Mutating an antibody Fv against 5-hydroxyisourate hydrolase

The target was 5-hydroxyisourate hydrolase from Alphaproteobacteria: MGKLTTHVLDVAKGLPAAGLRLELFSLSEDNKTFITNQTTNKDGRCEQPLAQGDQFPKGIYQIEFNVGDYFKSGSAKLPGFLGIVPVQFFVENVEENYHVPLIVSPYSYSTYRGS

The starting Fv had a heavy chain (HC) and a light chain (LC), each numbered sequentially: VH: EVQLVQSGAEVKKPGASVKVSCKASGYTDNSYYTYWVRQAPGQGLEWIGEILPSTITTNFNEKFKSRATLTVDTSTSTAYLELSSLRSEDTAVYYCARENYNDYWGQGTLVTVSS VL: DIQMTQSPSSLSASVGDRVTITCKASQNIFGSVAWFQQKPGKAPKGLIRSSKYLQSGVPSRFSGSGSGTDFTLTISSLQPEDFATYYCQQMFGSPITFGQGTKVEIK

In silico complex, binder last:
């Protein structure tokens, strides 16, 4: 049975993004269902898979990264450009591992399917 | 499943410091923030700051940043708030809370600052 | 700072009434809102997380909705034990902030 993992890299620092809050949802035509929340550790990873086994069926998922909170500056006058970064993806083969990392800076992000 | 138990009430003079403890019992995960909130008599809730045990990452409300210290002892699952240079307006009930799925709260600690 | 404005500040209602409390954020916070119940002399208790997700052990008469800047807590059939003050909290950005509270009184 496969598992879902992520890894967040802060390219402005060239370091893993530690302490970044995120949430996982499953999506259907009519519903968005909360699965779990986690916060990235010192390696920019979650201590546990976001989903695995019987809790990771075929379907549409979305990881929502609170990038805005992560990049908060010492200045309270200027909200950050990025806020919640949603990454939606489809899980076809439940036996596969899905690694959905985020590369982020204050003004941009990218994602891809890793391994 | 998680219970947060705080230390007992404190009476302090202006200029003193207070240290409030918050012990988590039951299964706990170091990947979630513990945050601190206070409530002055008859008033609303005011966020002081937060600490992530897995990284020892702290974030503070600027109002408290110069006077507040947040620490955690992972071996005892206990978080601490220390507030220095106390003033009469610091009289409040101080709460700890865990930012996991169910938002567990401690019972509160009354700190009274009187001249 | 992100300001959370609750309304009404207080209300009186009868057992069985539908009660609606609103919370407006000063900026888009997506769905990053929690709702808490606080009874006199007690710690706040979590009701709703992420705008609409009911926390464990919370009766189904409580529900949350909204996204962006406008959020609502609804009690579908008010019970005597629902006498309390209710707070919204934004969880989107630091500092985390609360609404000023809505006191619900049962007649």
């Amino acid at each position: 049975m496969g598992k879902l993992t992520t890894h967040v890299l802060d390219v402005a620092k060239g370091l893993p993004a530690a302490g970044l809050r995120l949430e996982l949802f499953s999506l259907s035509e009519d519903n968005k269902t909360f699965i779990t929340n986690q916060t990235t550790n010192k390696d920019g990873r979650c201590e546990q898979p976001l989903a695995q086994g019987d809790q990771f069926p075929k379907g549409i998922y979305q990881i929502e990264f609170n990038v805005g909170d992560y990049f908060k500056s010492g200045s309270a006058k200027l909200p950050g450009f990025l806020g919640i970064v949603p990454v939606q993806f489809f899980v076809e083969n439940v036996e596969e591992n899905y690694h959905v990392p985020l590369i982020v800076s204050p003004y941009s992000y990218s994602t891809y399917r890793g391994s | 499943e998680v219970q947060l138990v705080q230390s007992g009430a404190e009476v302090k003079k202006p200029g003193a410091s207070v240290k409030v403890s918050c012990k988590a019992s039951g299964y706990t995960d170091n990947s979630y923030y513990t945050y601190w909130v206070r409530q002055a008599p008859g008033q609303g809730l005011e966020w002081i700051g937060e600490i992530l045990p897995s990284t020892i990452t702290t974030n503070f409300n600027e109002k408290f940043k110069s006077r507040a210290t947040l620490t955690v002892d992972t071996s005892t699952s206990t978080a601490y708030l220390e507030l220095s240079s106390l003033r009469s307006e610091d009289t409040a009930v101080y709460y700890c809370a865990r930012e996991n799925y169910n938002d567990y709260w401690g019972q509160g600690t009354l700190v009274t600052v009187s001249s | 700072d992100i300001q959370m404005t609750q309304s009404p500040s207080s209300l009186s209602a009868s057992v069985g009434d539908r009660v609606t409390i609103t919370c407006k954020a000063s900026q888009n916070i997506f769905g990053s809102v929690a709702w808490f119940q606080q009874k006199p002399g007690k710690a706040p208790k979590g009701l709703i997380r992420s705008s609409k997700y009911l926390q464990s052990g919370v009766p189904s008469r409580f529900s949350g909705s909204g996204s962006g800047t406008d959020f609502t807590l609804t009690i579908s059939s008010l019970q005597p034990e629902d006498f309390a003050t209710y707070y919204c909290q934004q969880m989107f950005g630091s500092p985390i902030t609360f609404g000023q509270g809505t006191k619900v009184e049962i007649k």

All structures and binding effects described here were computed, and none was measured.

The first variant combined HC N100L, LC K52D and LC F92W, and it was predicted to come out behind the starting design. LC F92 had rested against target G83 and I84, with a backbone hydrogen bond to target N66, while HC N100 and LC K52 had only grazed the target. Tryptophan may have been too bulky for that spot, but the variant could not be placed reliably, so the cause stayed open.

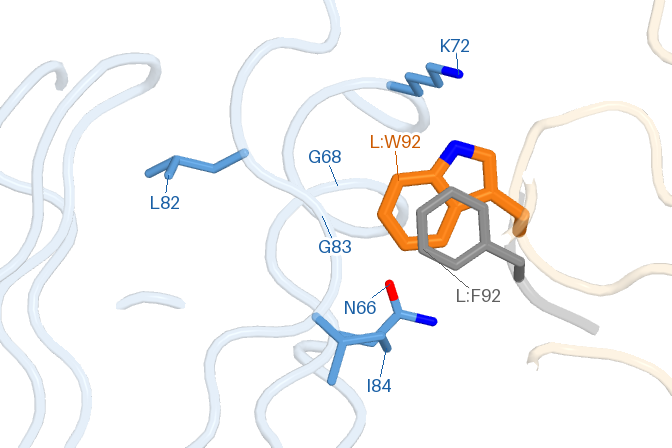
LC F92W near target N66, G83 and I84, with the old side chain in gray, the new one in orange and target residues in blue. Throughout, dashed lines are the polar contacts of just the one model drawn; only those that persist from model to model count as bonds in the text.

In silico, HC Y33W with HC N59Q lowered affinity relative to the starting design. HC Y33 had lain against target R21 and T39 and hydrogen-bonded to the backbone of target G19, whereas HC N59 had no lasting contact. No dependable complex emerged, but the tyrosine seemed the likelier loss, since tryptophan is larger and lacks its hydroxyl.

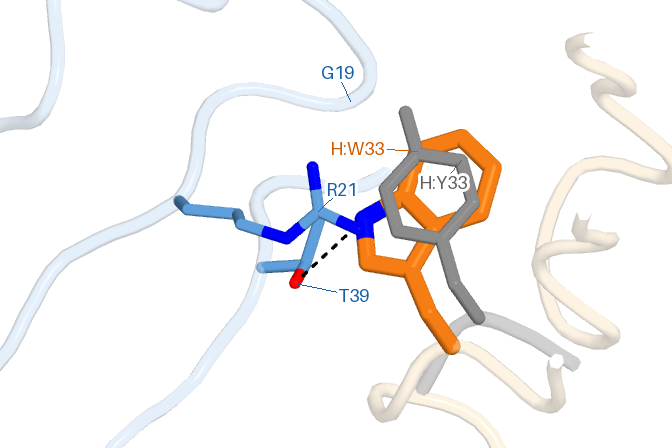
HC Y33W beside target G19, R21 and T39.

In the variant with HC L52S and LC R49S, predicted recognition of the target was poorer than in the starting design. HC L52 had leaned on target T39, and the framework residue LC R49 had brushed target E23 and N37. Serine may have been too short to fill either space, though the variant's binding mode was uncertain.

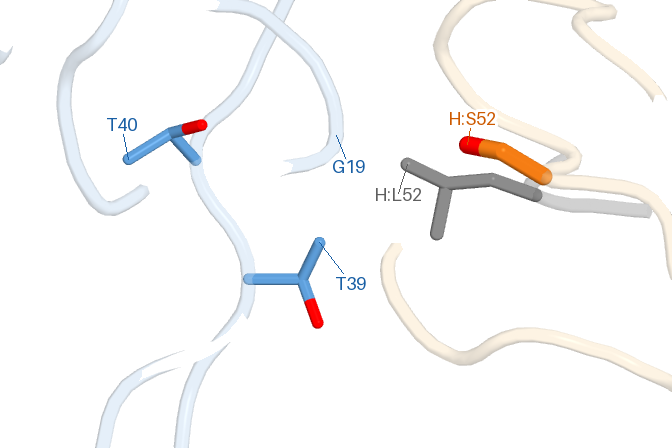
HC L52S, overlaid on the earlier design's pose, with target G19, T39 and T40.

When introduced together, HC N59D and LC S32R improved predicted binding. LC S32 had only skimmed target I84, but the arginine reached along target E23 and I84 and formed salt bridges with target E23 and E64. A long, positive side chain suits such an acidic patch. HC position 59 made no stable contact before or after, so the arginine was the likelier contributor, although it was not tested alone. This became the best design so far.

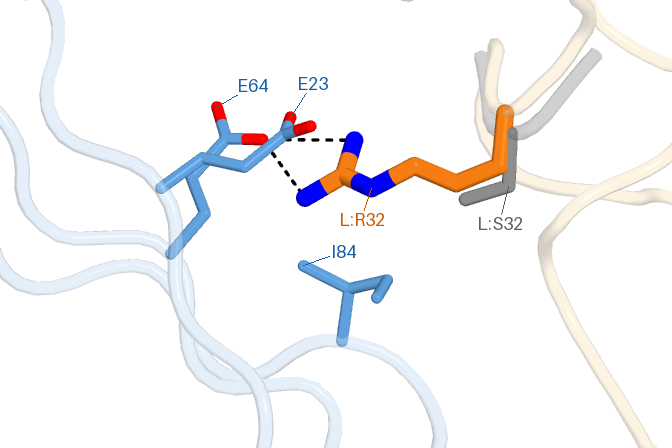
LC S32R with target E23, E64 and I84.

With HC L52D, LC R49L and LC G93H, modelled recognition was far poorer, and the variant was dropped. In the best design so far, LC R49 formed a salt bridge with target E23 and lay against target F34, HC L52 met target T39, and LC G93 grazed target D69. Leucine cannot form that bridge, and aspartate put a charge where a nonpolar side chain had been. Either could have hurt, but there was no trustworthy structure to check.

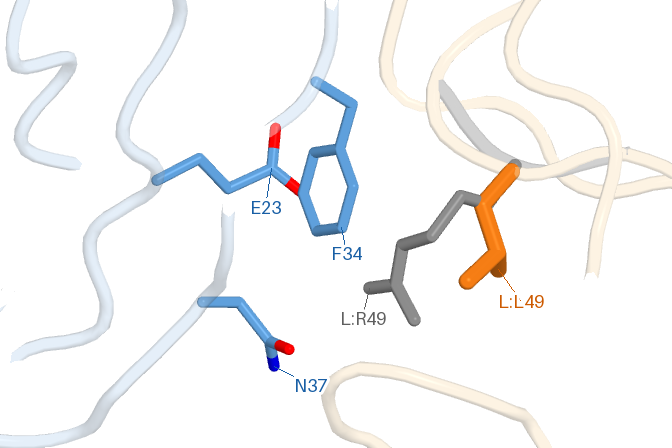
LC R49L, overlaid on the earlier design's pose, with target E23, F34 and N37.

Tested alone, LC Y53F was predicted to come out ahead of the best design so far. Phenylalanine kept the ring's contacts with target F25, K32, T33 and F34 and gave up the hydrogen bond to the backbone of target K32. Elsewhere, LC F30 gained contact with target G83. The hydroxyl was evidently dispensable, perhaps because its bond did not repay the cost of shedding water. The mutation was kept.

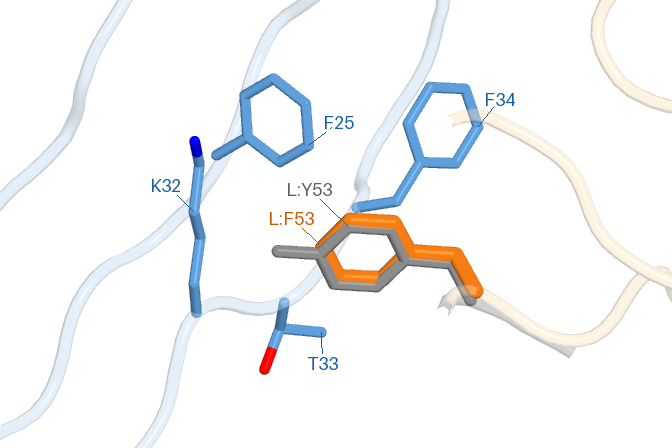
LC Y53F beside target F25, K32, T33 and F34.

The combination of HC Y33H, HC N100Q and LC G93Y lowered computed affinity and was set aside. Histidine stayed against target R21 and T39 but traded the hydrogen bond to target G19 for one to R21. HC Q100 hardly engaged target N37, like the asparagine before it. LC Y93 gained contact with target K72 and P79, and LC F92 with target G68. However, the backbone hydrogen bonds from LC F92 to target N66 and from LC S94 to target D69 disappeared, as did the packing of HC E99 against target R21. The added contact apparently did not cover these losses.

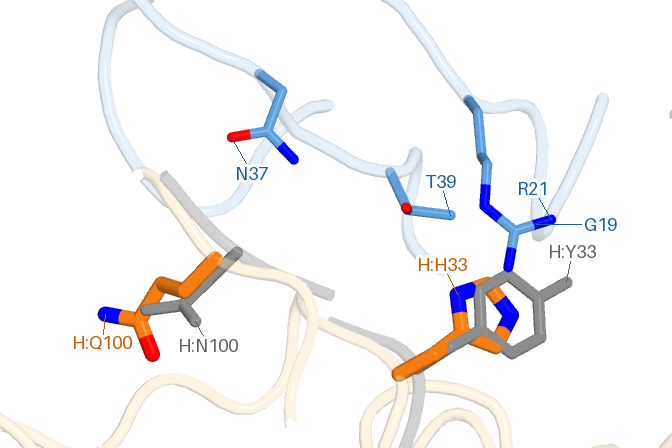
HC Y33H and HC N100Q with target G19, R21, N37 and T39.

In the variant carrying HC N100G, LC R32N and LC P95R, predicted recognition was far poorer than in the best design so far. Asparagine is short and neutral, so it could not replace the salt bridges from LC R32 to target E23 and E64. Removing LC P95, which had lightly touched target K72, may also have loosened its loop. Both ideas remained inferences, as the variant found no convincing placement.

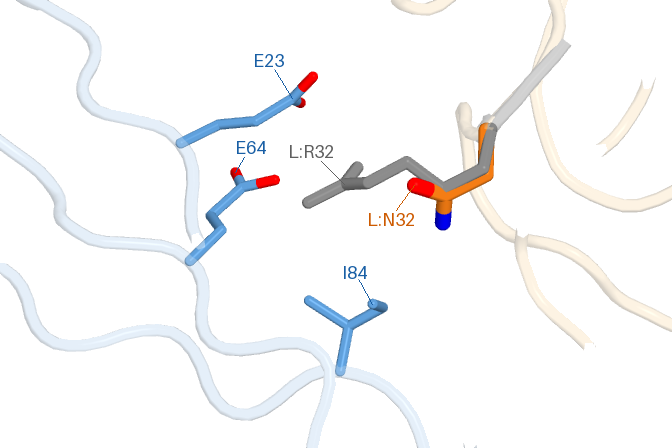
LC R32N, overlaid on the earlier design's pose, with target E23, E64 and I84.

When introduced into the best design so far, HC N100G, LC F92Y and LC S94G improved modelled binding, and all three were carried forward. LC Y92 kept the contacts with target N66, G83 and I84 and extended to target L78. LC G94 retained the backbone hydrogen bond to target D69 but not the one to K72. HC G100 remained at the edge of target N37, while HC E99 and Y101 lost their backbone bonds to that residue and HC E99 stopped packing against target R21. The tyrosine's longer reach may have helped, but the contacts did not fully explain the gain.

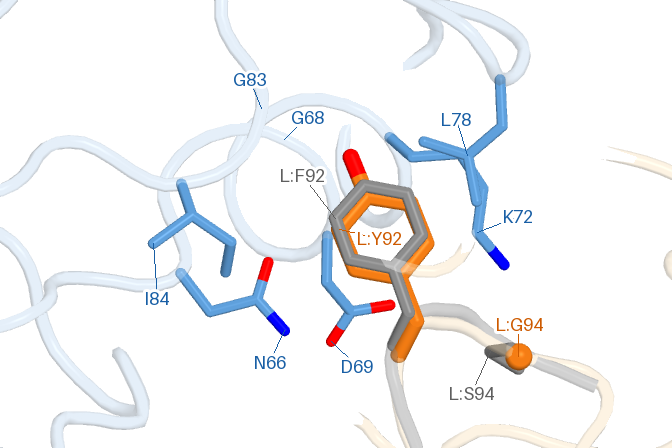
LC F92Y and LC S94G with target N66, D69, K72, L78, G83 and I84.

With HC Y27M, HC S54Y and LC F30R, computed recognition was much poorer, and none was kept. LC F30 had covered target G83 and I84, a nonpolar surface that probably suits a ring better than a charge. HC S54 had sat against target N41, where tyrosine might not fit, and HC Y27 had scarcely reached target Q48. The modelled complex was too uncertain to show which change mattered.

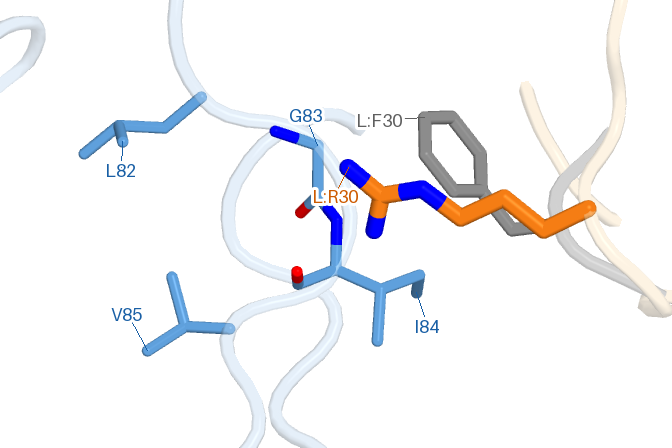
LC F30R, overlaid on the earlier design's pose, with target L82, G83, I84 and V85.

A variant with HC T55V, HC T57K and LC K52R came out ahead in the predictions and became the best design so far. Valine held the same contacts with target N41 and K42 as the similarly shaped threonine. HC K57 newly brushed target A18, G19 and Y70, and LC R52 brushed target K32, while HC S31 lost its backbone hydrogen bond to target T39. A less polar contact and longer side chains at the rim may have helped, but no strong new interaction accounted for the result.

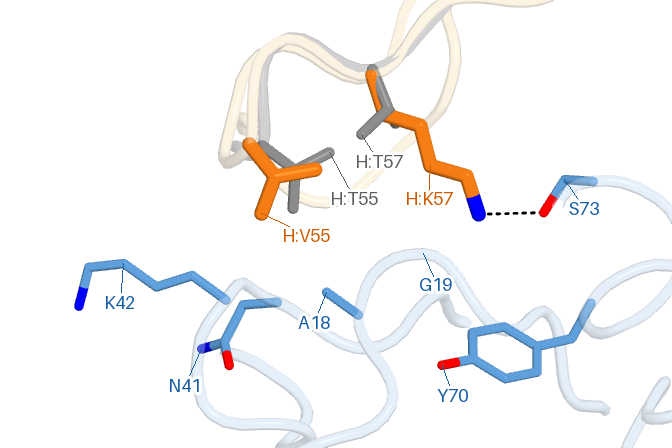
HC T55V and HC T57K with target A18, G19, N41, K42 and Y70.

In silico, HC S31T with HC Y101T left affinity about the same, so neither was adopted. HC T31 met target E47 as the serine had. HC T101 made a backbone hydrogen bond to target N37, which the tyrosine had only grazed, but HC Y32 no longer packed against that residue. The gain and loss may have cancelled.

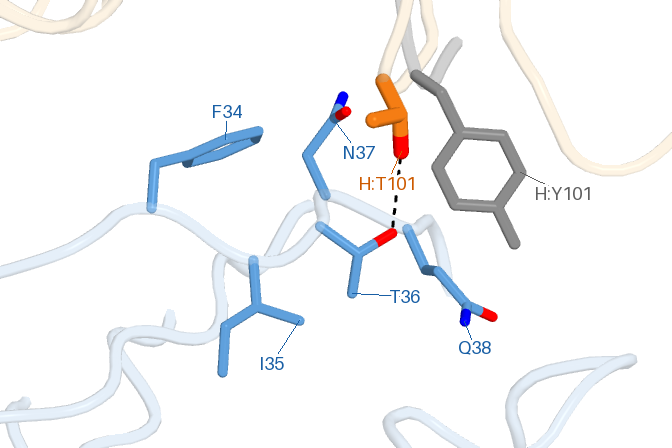
HC Y101T beside target F34, I35, T36, N37 and Q38.

In the variant with HC N102D and LC I29V, predicted recognition improved over the best design so far, and both mutations were kept. Neither position held a persistent contact with the target before or after, so the contacts offered no explanation. An indirect effect on loop shape or overall charge was possible.

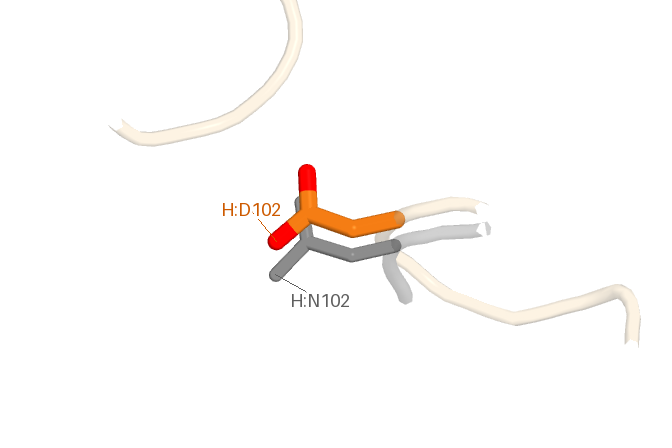
HC N102D, with no target residue close enough to be drawn.

Introducing HC I56D and HC D59N had essentially no effect on predicted binding, and the best design so far stood. Neither site engaged the target steadily in either form, although HC Y101 picked up contact with target I35. The pair moved a negative charge between positions outside the contact surface, which may be why it mattered little.

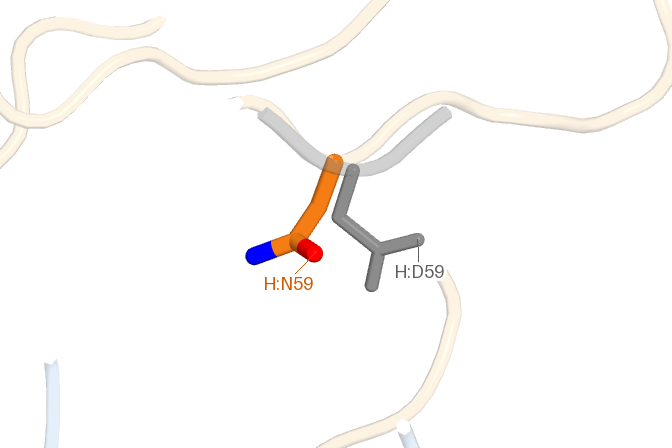
HC D59N, with no target residue near enough to be shown.

In the variant with HC E99Y and LC R49P, modelled recognition was far poorer. The salt bridges from HC E99 to target R21 and from LC R49 to target E23 both vanished, leaving the tyrosine only faintly in touch with target R21 and the proline with target F34. LC F30 and Y92 also lost their packing against target G83. Losing the charge pairs was the likely cause, and proline may have strained the framework too.

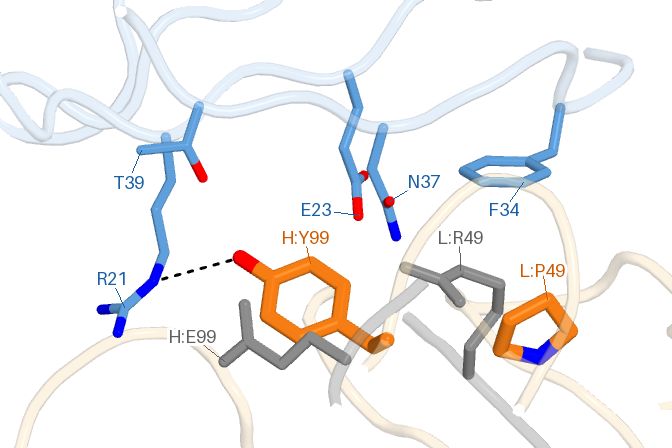
LC R49P and HC E99Y with target R21, E23, F34, N37 and T39.

The best design overall carried HC T55V, T57K, N59D, N100G and N102D, along with LC I29V, S32R, K52R, Y53F, F92Y and S94G. It was predicted to bind far better than the start, with a confidently modelled interface.

Its sequence was: VH: EVQLVQSGAEVKKPGASVKVSCKASGYTDNSYYTYWVRQAPGQGLEWIGEILPSVIKTDFNEKFKSRATLTVDTSTSTAYLELSSLRSEDTAVYYCAREGYDDYWGQGTLVTVSS VL: DIQMTQSPSSLSASVGDRVTITCKASQNVFGRVAWFQQKPGKAPKGLIRSSRFLQSGVPSRFSGSGSGTDFTLTISSLQPEDFATYYCQQMYGGPITFGQGTKVEIK

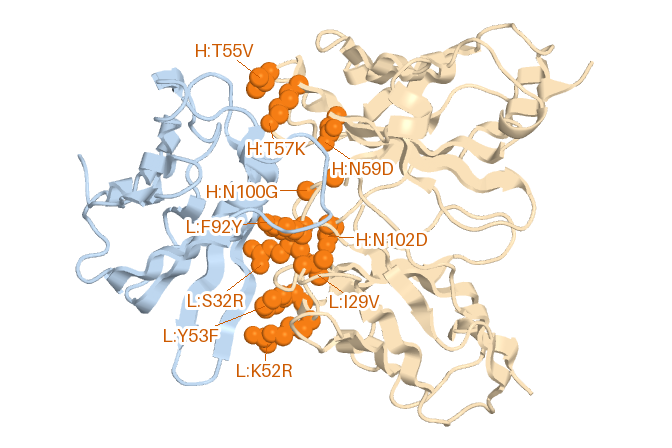
The whole final complex, with the target in pale blue, the binder in pale orange and the side chains that differ from the start as orange spheres.

Against this target, the predictions favored matching the charges on its strands. Target R21 was paired with the acidic HC E50 and E99, target E23 with LC R32 and R49, and target E64 with LC R32. Every variant that removed one of these salt bridges fared far worse, though each also carried other mutations.

Around those charges, the predictions favored rings and nonpolar side chains: phenylalanine at LC 53 against target F25 and F34, and LC F30 and Y92 over target G83 and I84. On the heavy chain, they favored tyrosine at HC 33 to reach the backbone of target G19, leucine at HC 52 against target T39, and valine at HC 55 beside target N41 and K42. Glycine sufficed at HC 100 and LC 94, whose backbones ended up hydrogen-bonded to the target, the former at N37 and the latter at D69 and K72.

The changes to avoid, judging from mutations tried in groups, were neutralizing the charge pairs, putting charges at HC 52 or LC 30, and swapping HC Y33 for another ring. A new contact or hydrogen bond did not guarantee better predicted binding, and every improvement left the existing salt bridges in place.